# A nanobody at the surface of ribosomal protein uL23

A lone tryptophan, its broad aromatic ring set on a strand, marked the site examined here on the bacterial large ribosomal subunit protein uL23. The binder was a 126-residue nanobody.

Target sequence: MSGFSQERLMQVLLAPQISEKATYVADKNEQVVFKVASTATKPEVKAAVELLFKVEVKSVQIANVKGKVKRFGKMTGRRKDWKKAFVCLKPGQEINFAAGE

Starting nanobody: EVQLVESGGGVVQPGGSLRLSCAASGFTISKNIMYWYRQAAGIERELIASINWDGATYYVDSVKGRFTISRDNSENTMYLQMNSLRAEDTGLYYCARLVVIPTFDDGGFGKLKMYWGQGTLVTVSS

Predicted starting complex, target first:
Amino acid sequence: MSGFSQERLMQVLLAPQISEKATYVADKNEQVVFKVASTATKPEVKAAVELLFKVEVKSVQIANVKGKVKRFGKMTGRRKDWKKAFVCLKPGQEINFAAGE
Amino acid sequence: EVQLVESGGGVVQPGGSLRLSCAASGFTISKNIMYWYRQAAGIERELIASINWDGATYYVDSVKGRFTISRDNSENTMYLQMNSLRAEDTGLYYCARLVVIPTFDDGGFGKLKMYWGQGTLVTVSS
Repeated sequence: MSGFSQERLMQVLLAPQISEKATYVADKNEQVVFKVASTATKPEVKAAVELLFKVEVKSVQIANVKGKVKRFGKMTGRRKDWKKAFVCLKPGQEINFAAGE
Repeated sequence: EVQLVESGGGVVQPGGSLRLSCAASGFTISKNIMYWYRQAAGIERELIASINWDGATYYVDSVKGRFTISRDNSENTMYLQMNSLRAEDTGLYYCARLVVIPTFDDGGFGKLKMYWGQGTLVTVSS
């Protein structure tokens, strides 16, 4: 049994940063970037990545990102703030994604 | 369209065996991370096994040594061989596929989505 609900962990990772190739930024610095739930914690992100992708995570850094200002006709608004997680993998680890569709 | 169809469930006695199948269409199994989950009554869905695109496998401790995940790429089908079944293995078994759907509104991030089959019921009772 894990220390976290698997249902929760499946909701933590929202979106990986995509490249044009299936081989990723992790090969350079062994780092993958995810958009994560606004309530996500570093331990949750680590557990989610390890659960879903079966890799070993070295560290997680989280940054809050301000939403961009957007116009709606003559009004302006701001998109929601969101969290970005920088996930460093242990050496020799990588994550590949099938291209969407 | 993407589809996952589980089969092979049934009623078995403790100590028995079943082989579950997950036939996939709309994508290539060997290019994806594929999962087996199960759901017992009153419990949330739990990951029990997975197989990566490179063939590496993972099992939760409760099924290690009893269950074997595999795939046949020529048939685009994933399998779960379940041996030494116990009453606690009773539940609805799902196969699942994790994908990234491109969205370009947020600086090049994709959206993670899990696709599920309909499930196949396994009942272990004497």

All structures and binding effects described here were predicted by computer, and none was measured in a laboratory. Each variant was made from the working design, the best up to that point, and compared with it. Swaps always refer to the binder, and numbering runs sequentially along each chain, without an antibody scheme.

## 1. K31->F

K31 lay in CDR1, its contacts unknown because the starting nanobody had no reliable placement on the target. The model estimated that phenylalanine here left binding about the same. The placement stayed uncertain, and lysine was kept.

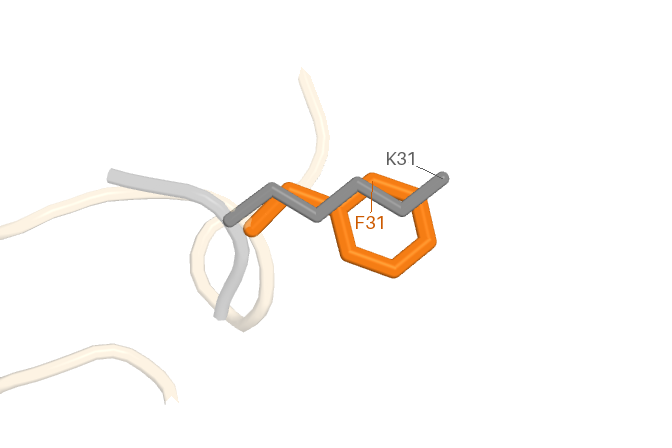
K31->F, with the old side chain gray and the new one orange; target residues, blue in close-ups, are too distant to appear. Each close-up shows one of several predicted models, with close polar atoms joined by dashes; the discussion ignores those that don't recur across predictions.

## 2. L98->P, I101->D and P102->G

These swaps replaced nonpolar CDR3 residues whose partners were undefined. Together they appeared detrimental to predicted binding and were dropped. No dependable contacts emerged, though adding proline and glycine may have disturbed the loop's shape.

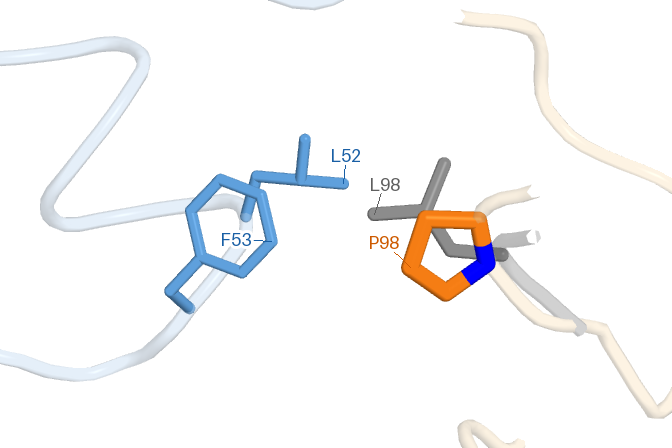
L98->P, with target L52 and F53.

## 3. F109->Q

CDR3's F109, also without known partners, became polar glutamine. Predicted binding was worse than that of the working design. The variant's position was unresolved, but this isolated swap suggested that the ring was useful.

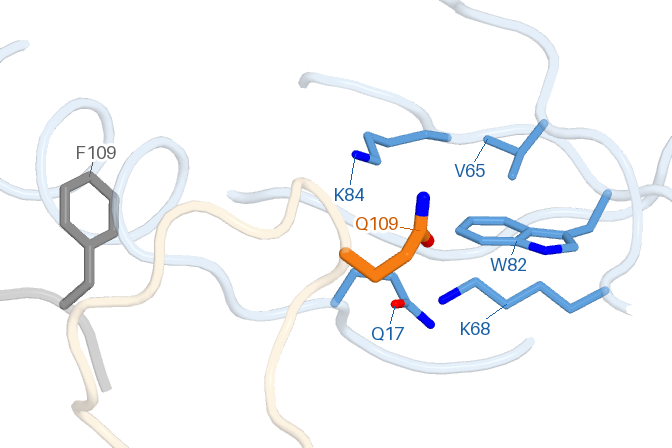
F109->Q, with the old binder overlaid on the new pose near target Q17, K68 and W82.

## 4. V100->Y, D106->Q and F109->Q

The same glutamine was combined with a larger side chain and a lost charge in the still unplaced CDR3. When it came to this set, modelled binding got worse. No trustworthy interface explained why, although losing F109 might have sufficed.

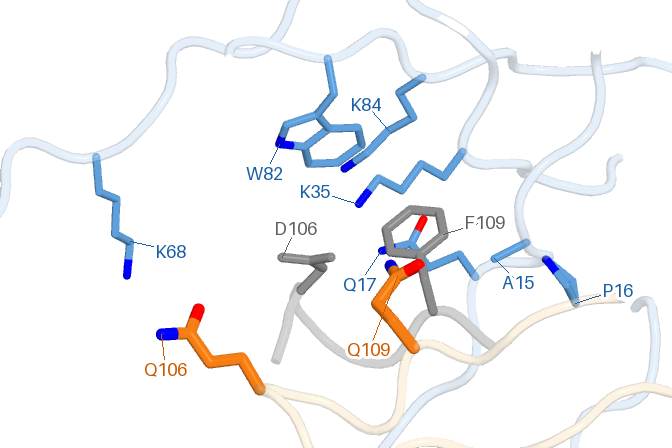
F109->Q and D106->Q, with target residues including K35, K68 and W82.

## 5. N52->D, G108->R and F109->N

N52 in CDR2 and G108 and F109 in CDR3 had no assignable contacts. Swapping them yielded a binder expected to grip less firmly. Its placement was unclear too, and removal of the ring was only one possible cause.

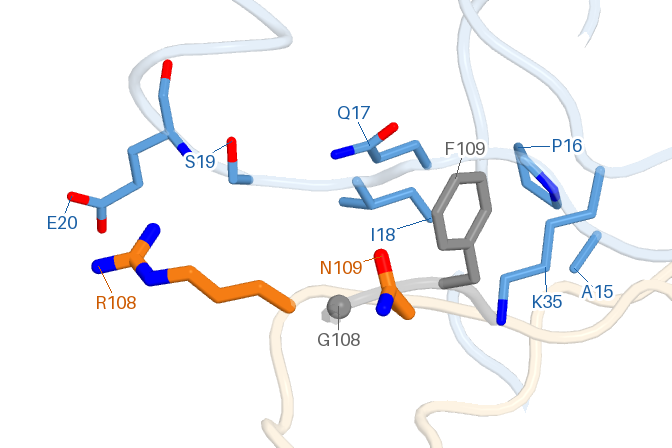
F109->N and G108->R, with target A15 through E20 and K35.

## 6. Y35->F

This swap removed the hydroxyl from CDR1's Y35, whose partners were likewise unknown. The prediction was reduced binding, so the start remained the working design. A lost hydrogen bond was plausible, but neither complex was certain enough to show it.

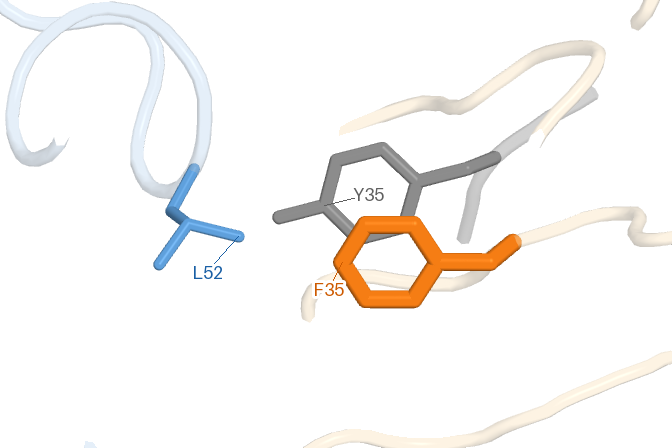
Y35->F beside target L52.

## 7. W53->N

Bulky W53 in CDR2, with no established contacts, became a small amide. The model estimated that the swap boosted binding, and this variant became the working design. The nanobody now took a defined position, with N53 just brushing target N96. So light a contact suggested that shedding the large ring mattered more than any new bond.

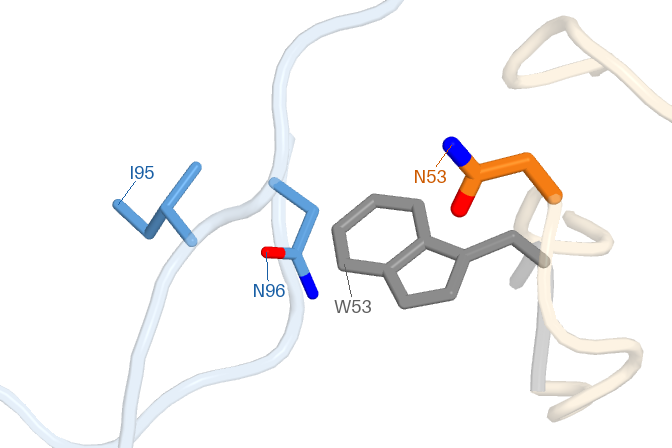
W53->N, with target I95 and N96.

## 8. I101->H, G107->Y and F109->Q

In CDR3, I101 had grazed target G100, and G107 had grazed target Q17. F109 had nestled against target A15, P16, Q17, V33, F34, K35 and the tryptophan, W82. The swaps appeared severely detrimental to predicted binding and were discarded. The defined placement vanished. Glutamine probably filled the ring's largely nonpolar niche poorly, though the other swaps could have contributed.

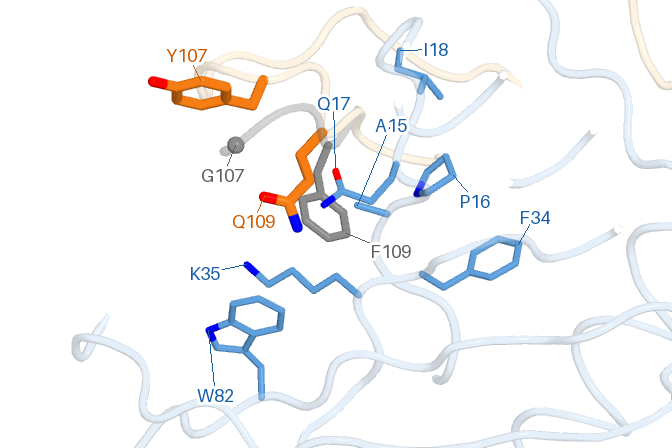
F109->Q and G107->Y, with target residues including Q17, F34 and W82.

## 9. V99->K, D106->S and G108->A

In the same loop, V99 had rested on target G100, D106 had skimmed target K35, and G108 had made backbone hydrogen bonds with target I18 and S19. Computed binding after the swaps was far worse than that of the working design. No reliable arrangement survived. Alanine may have hindered the backbone pairing, or lysine may have fitted valine's place badly.

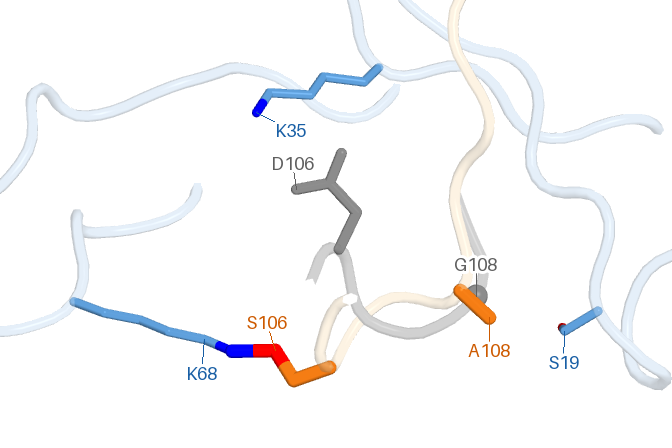
G108->A and D106->S, with target S19, K35 and K68.

## 10. N32->M

CDR1's N32 had made only glancing contact with target A98. With methionine there, predicted binding got worse, and asparagine stayed. The placement became uncertain, an effect that the slight original contact did not explain.

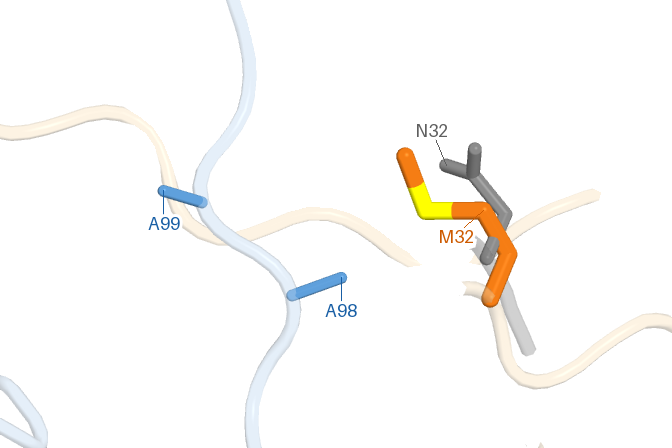
N32->M, with target A98 and A99.

## 11. N53->E, I101->L and K111->P

CDR2's N53 had lightly touched target N96. In CDR3, I101 had brushed target G100, and K111 had brushed target L14 and A15. The swaps yielded a binder predicted to grip far more firmly, and all were carried forward.

E53 and P111 kept the same faint contacts, while L101 had no consistent partner. Elsewhere, binder P102 settled against target E101, and binder F104 against target I18. Binder E44 lost its hydrogen bonds to target S5 and E7, as did binder G108 with target S19. Proline may have stiffened CDR3 in a favorable shape, but no single swap could be credited.

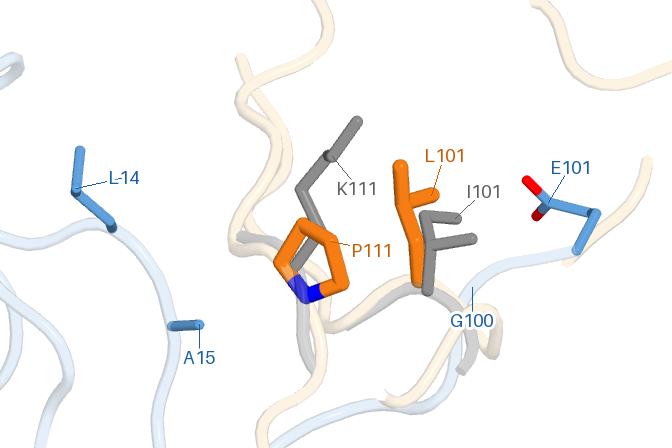
K111->P and I101->L, with target L14, A15, G100 and E101.

## 12. P102->W

P102 in CDR3 had leaned on the target's terminal E101. The prediction for tryptophan was sharply reduced binding, so proline stayed. The binder could no longer be placed reliably, perhaps because the loop needed proline's compact, restraining ring.

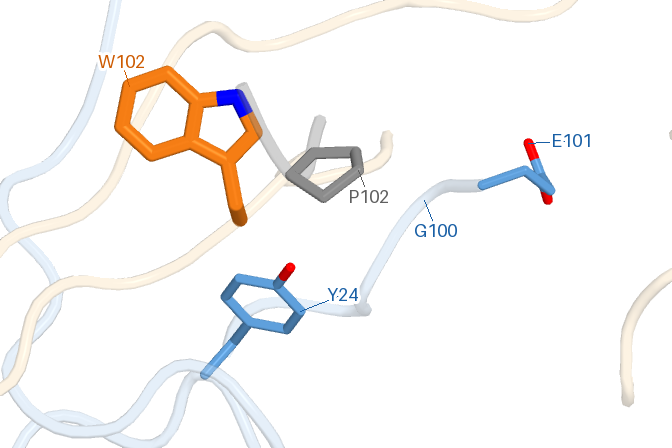
P102->W, overlaid on the earlier design's pose, with target Y24, G100 and E101.

## 13. F104->L

CDR3's F104 had lain against target I18. The model estimated that leucine made little difference to binding, and phenylalanine was retained. L104 covered the same isoleucine, suggesting that this contact called for nonpolar surface without requiring an aromatic ring.

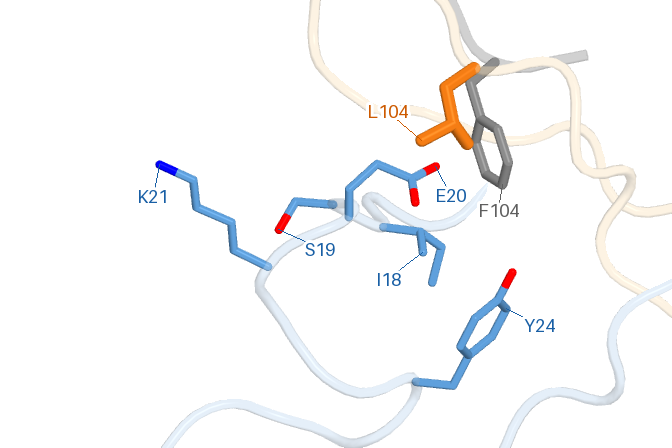
F104->L, with target I18 through K21 and Y24.

## 14. E53->N, V99->T and P102->G

CDR2's E53 had grazed target N96, while in CDR3, V99 had covered target A98, A99 and G100, and P102 had met target E101. The combination appeared detrimental to modelled binding and was set aside.

N53 and G102 held no lasting contacts, and T99 only skimmed target G100. Binder F109 gained contact with target K84, but binder V100 lost its backbone bond to target G100. Also gone were binder D106's salt bridge to target K68 and binder L112's packing against target F97. A more polar, flexible CDR3 may have loosened along the target's tail.

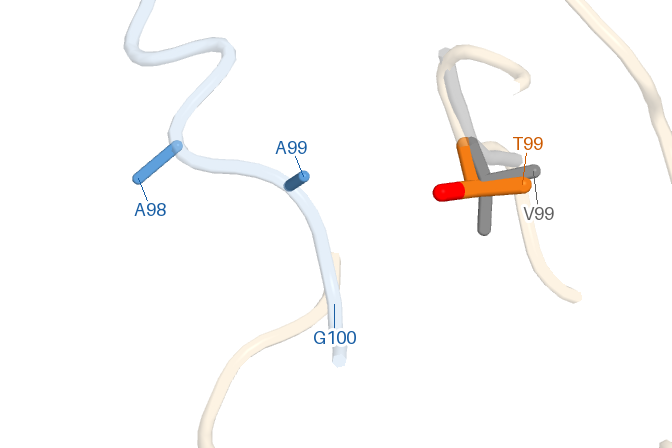
V99->T, with target A98, A99 and G100.

## 15. V99->T, P102->L and F104->L

V99 and P102 had lined the target's tail, from A98 to E101, and F104 had rested on target I18. Predicted binding after these swaps was far worse than that of the working design, and no dependable interface remained. Since F104->L alone had been tolerated, suspicion fell on the other swaps. Every variant lacking P102 had fared worse.

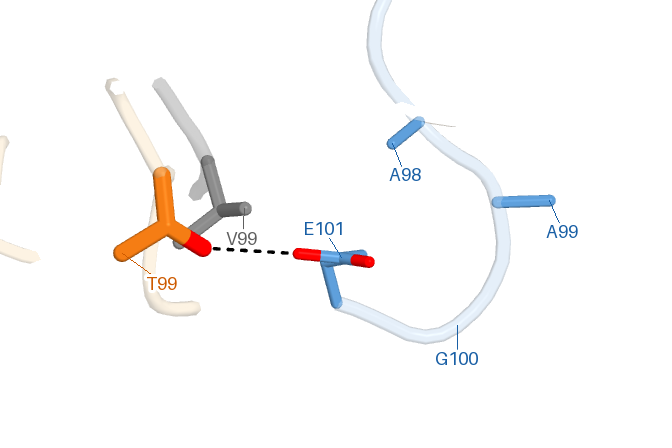
V99->T, with target A98 through E101.

## 16. M114->W

M114, late in CDR3, had pressed against target M10. When it came to tryptophan here, predicted binding got better, and the swap was kept. W114 reached both M10 and L52 on the target's helices. Framework R45 gained a salt bridge to target E7, although binder L112 lost contact with target F97. The broad ring probably spanned this nonpolar patch better than slender methionine had.

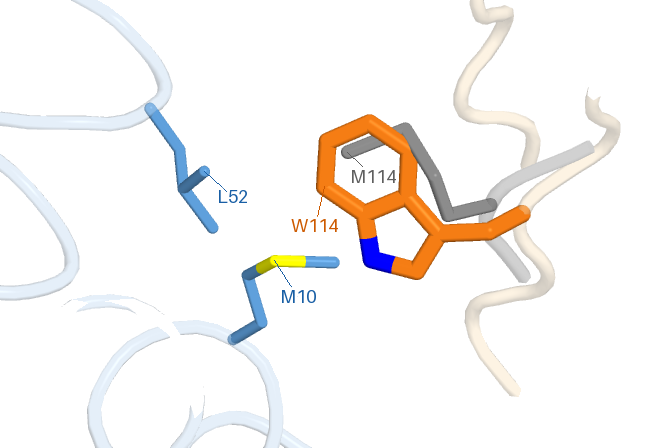
M114->W, with target M10 and L52.

## What the predictions favored

Variant 16 was the best overall, with far better predicted binding than the start. It differed from the start by W53->E, I101->L, K111->P and M114->W.

Final nanobody: EVQLVESGGGVVQPGGSLRLSCAASGFTISKNIMYWYRQAAGIERELIASINEDGATYYVDSVKGRFTISRDNSENTMYLQMNSLRAEDTGLYYCARLVVLPTFDDGGFGPLKWYWGQGTLVTVSS

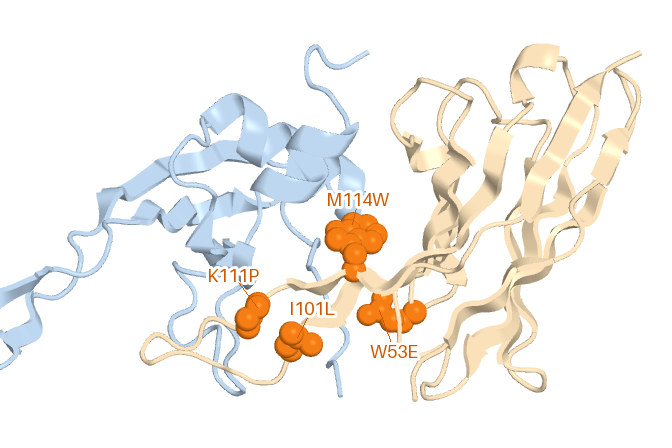
The final complex, with the target pale blue, the binder pale orange and side chains that differ from the start as orange spheres.

CDR3 carried most of the modelled interface. The predictions favored phenylalanine at binder position 109, beside target W82, and tryptophan at 114, across target M10 and L52. They also favored proline at 102 and accepted either phenylalanine or leucine at 104. Binder V100 paired its backbone with target A98 and G100, while binder G108, G110 and L112 paired with target I18, P16 and L14, respectively.

Complementary charges completed the fit. Binder R45 and R97 met target E7 and E101, and binder D105 and D106 met target K35 and K68. Binder Y35 hydrogen-bonded to the backbone of target L52, consistent with the preference for its hydroxyl. The binder's E53, L101 and P111 were supported only as a group.

The predictions disfavored a polar amide at binder position 109, tryptophan at 53 or 102, methionine at 32 and phenylalanine at 35. Less certainly, because these positions changed only alongside others, they favored keeping nonpolar valine at 99 and glycines at 107 and 108.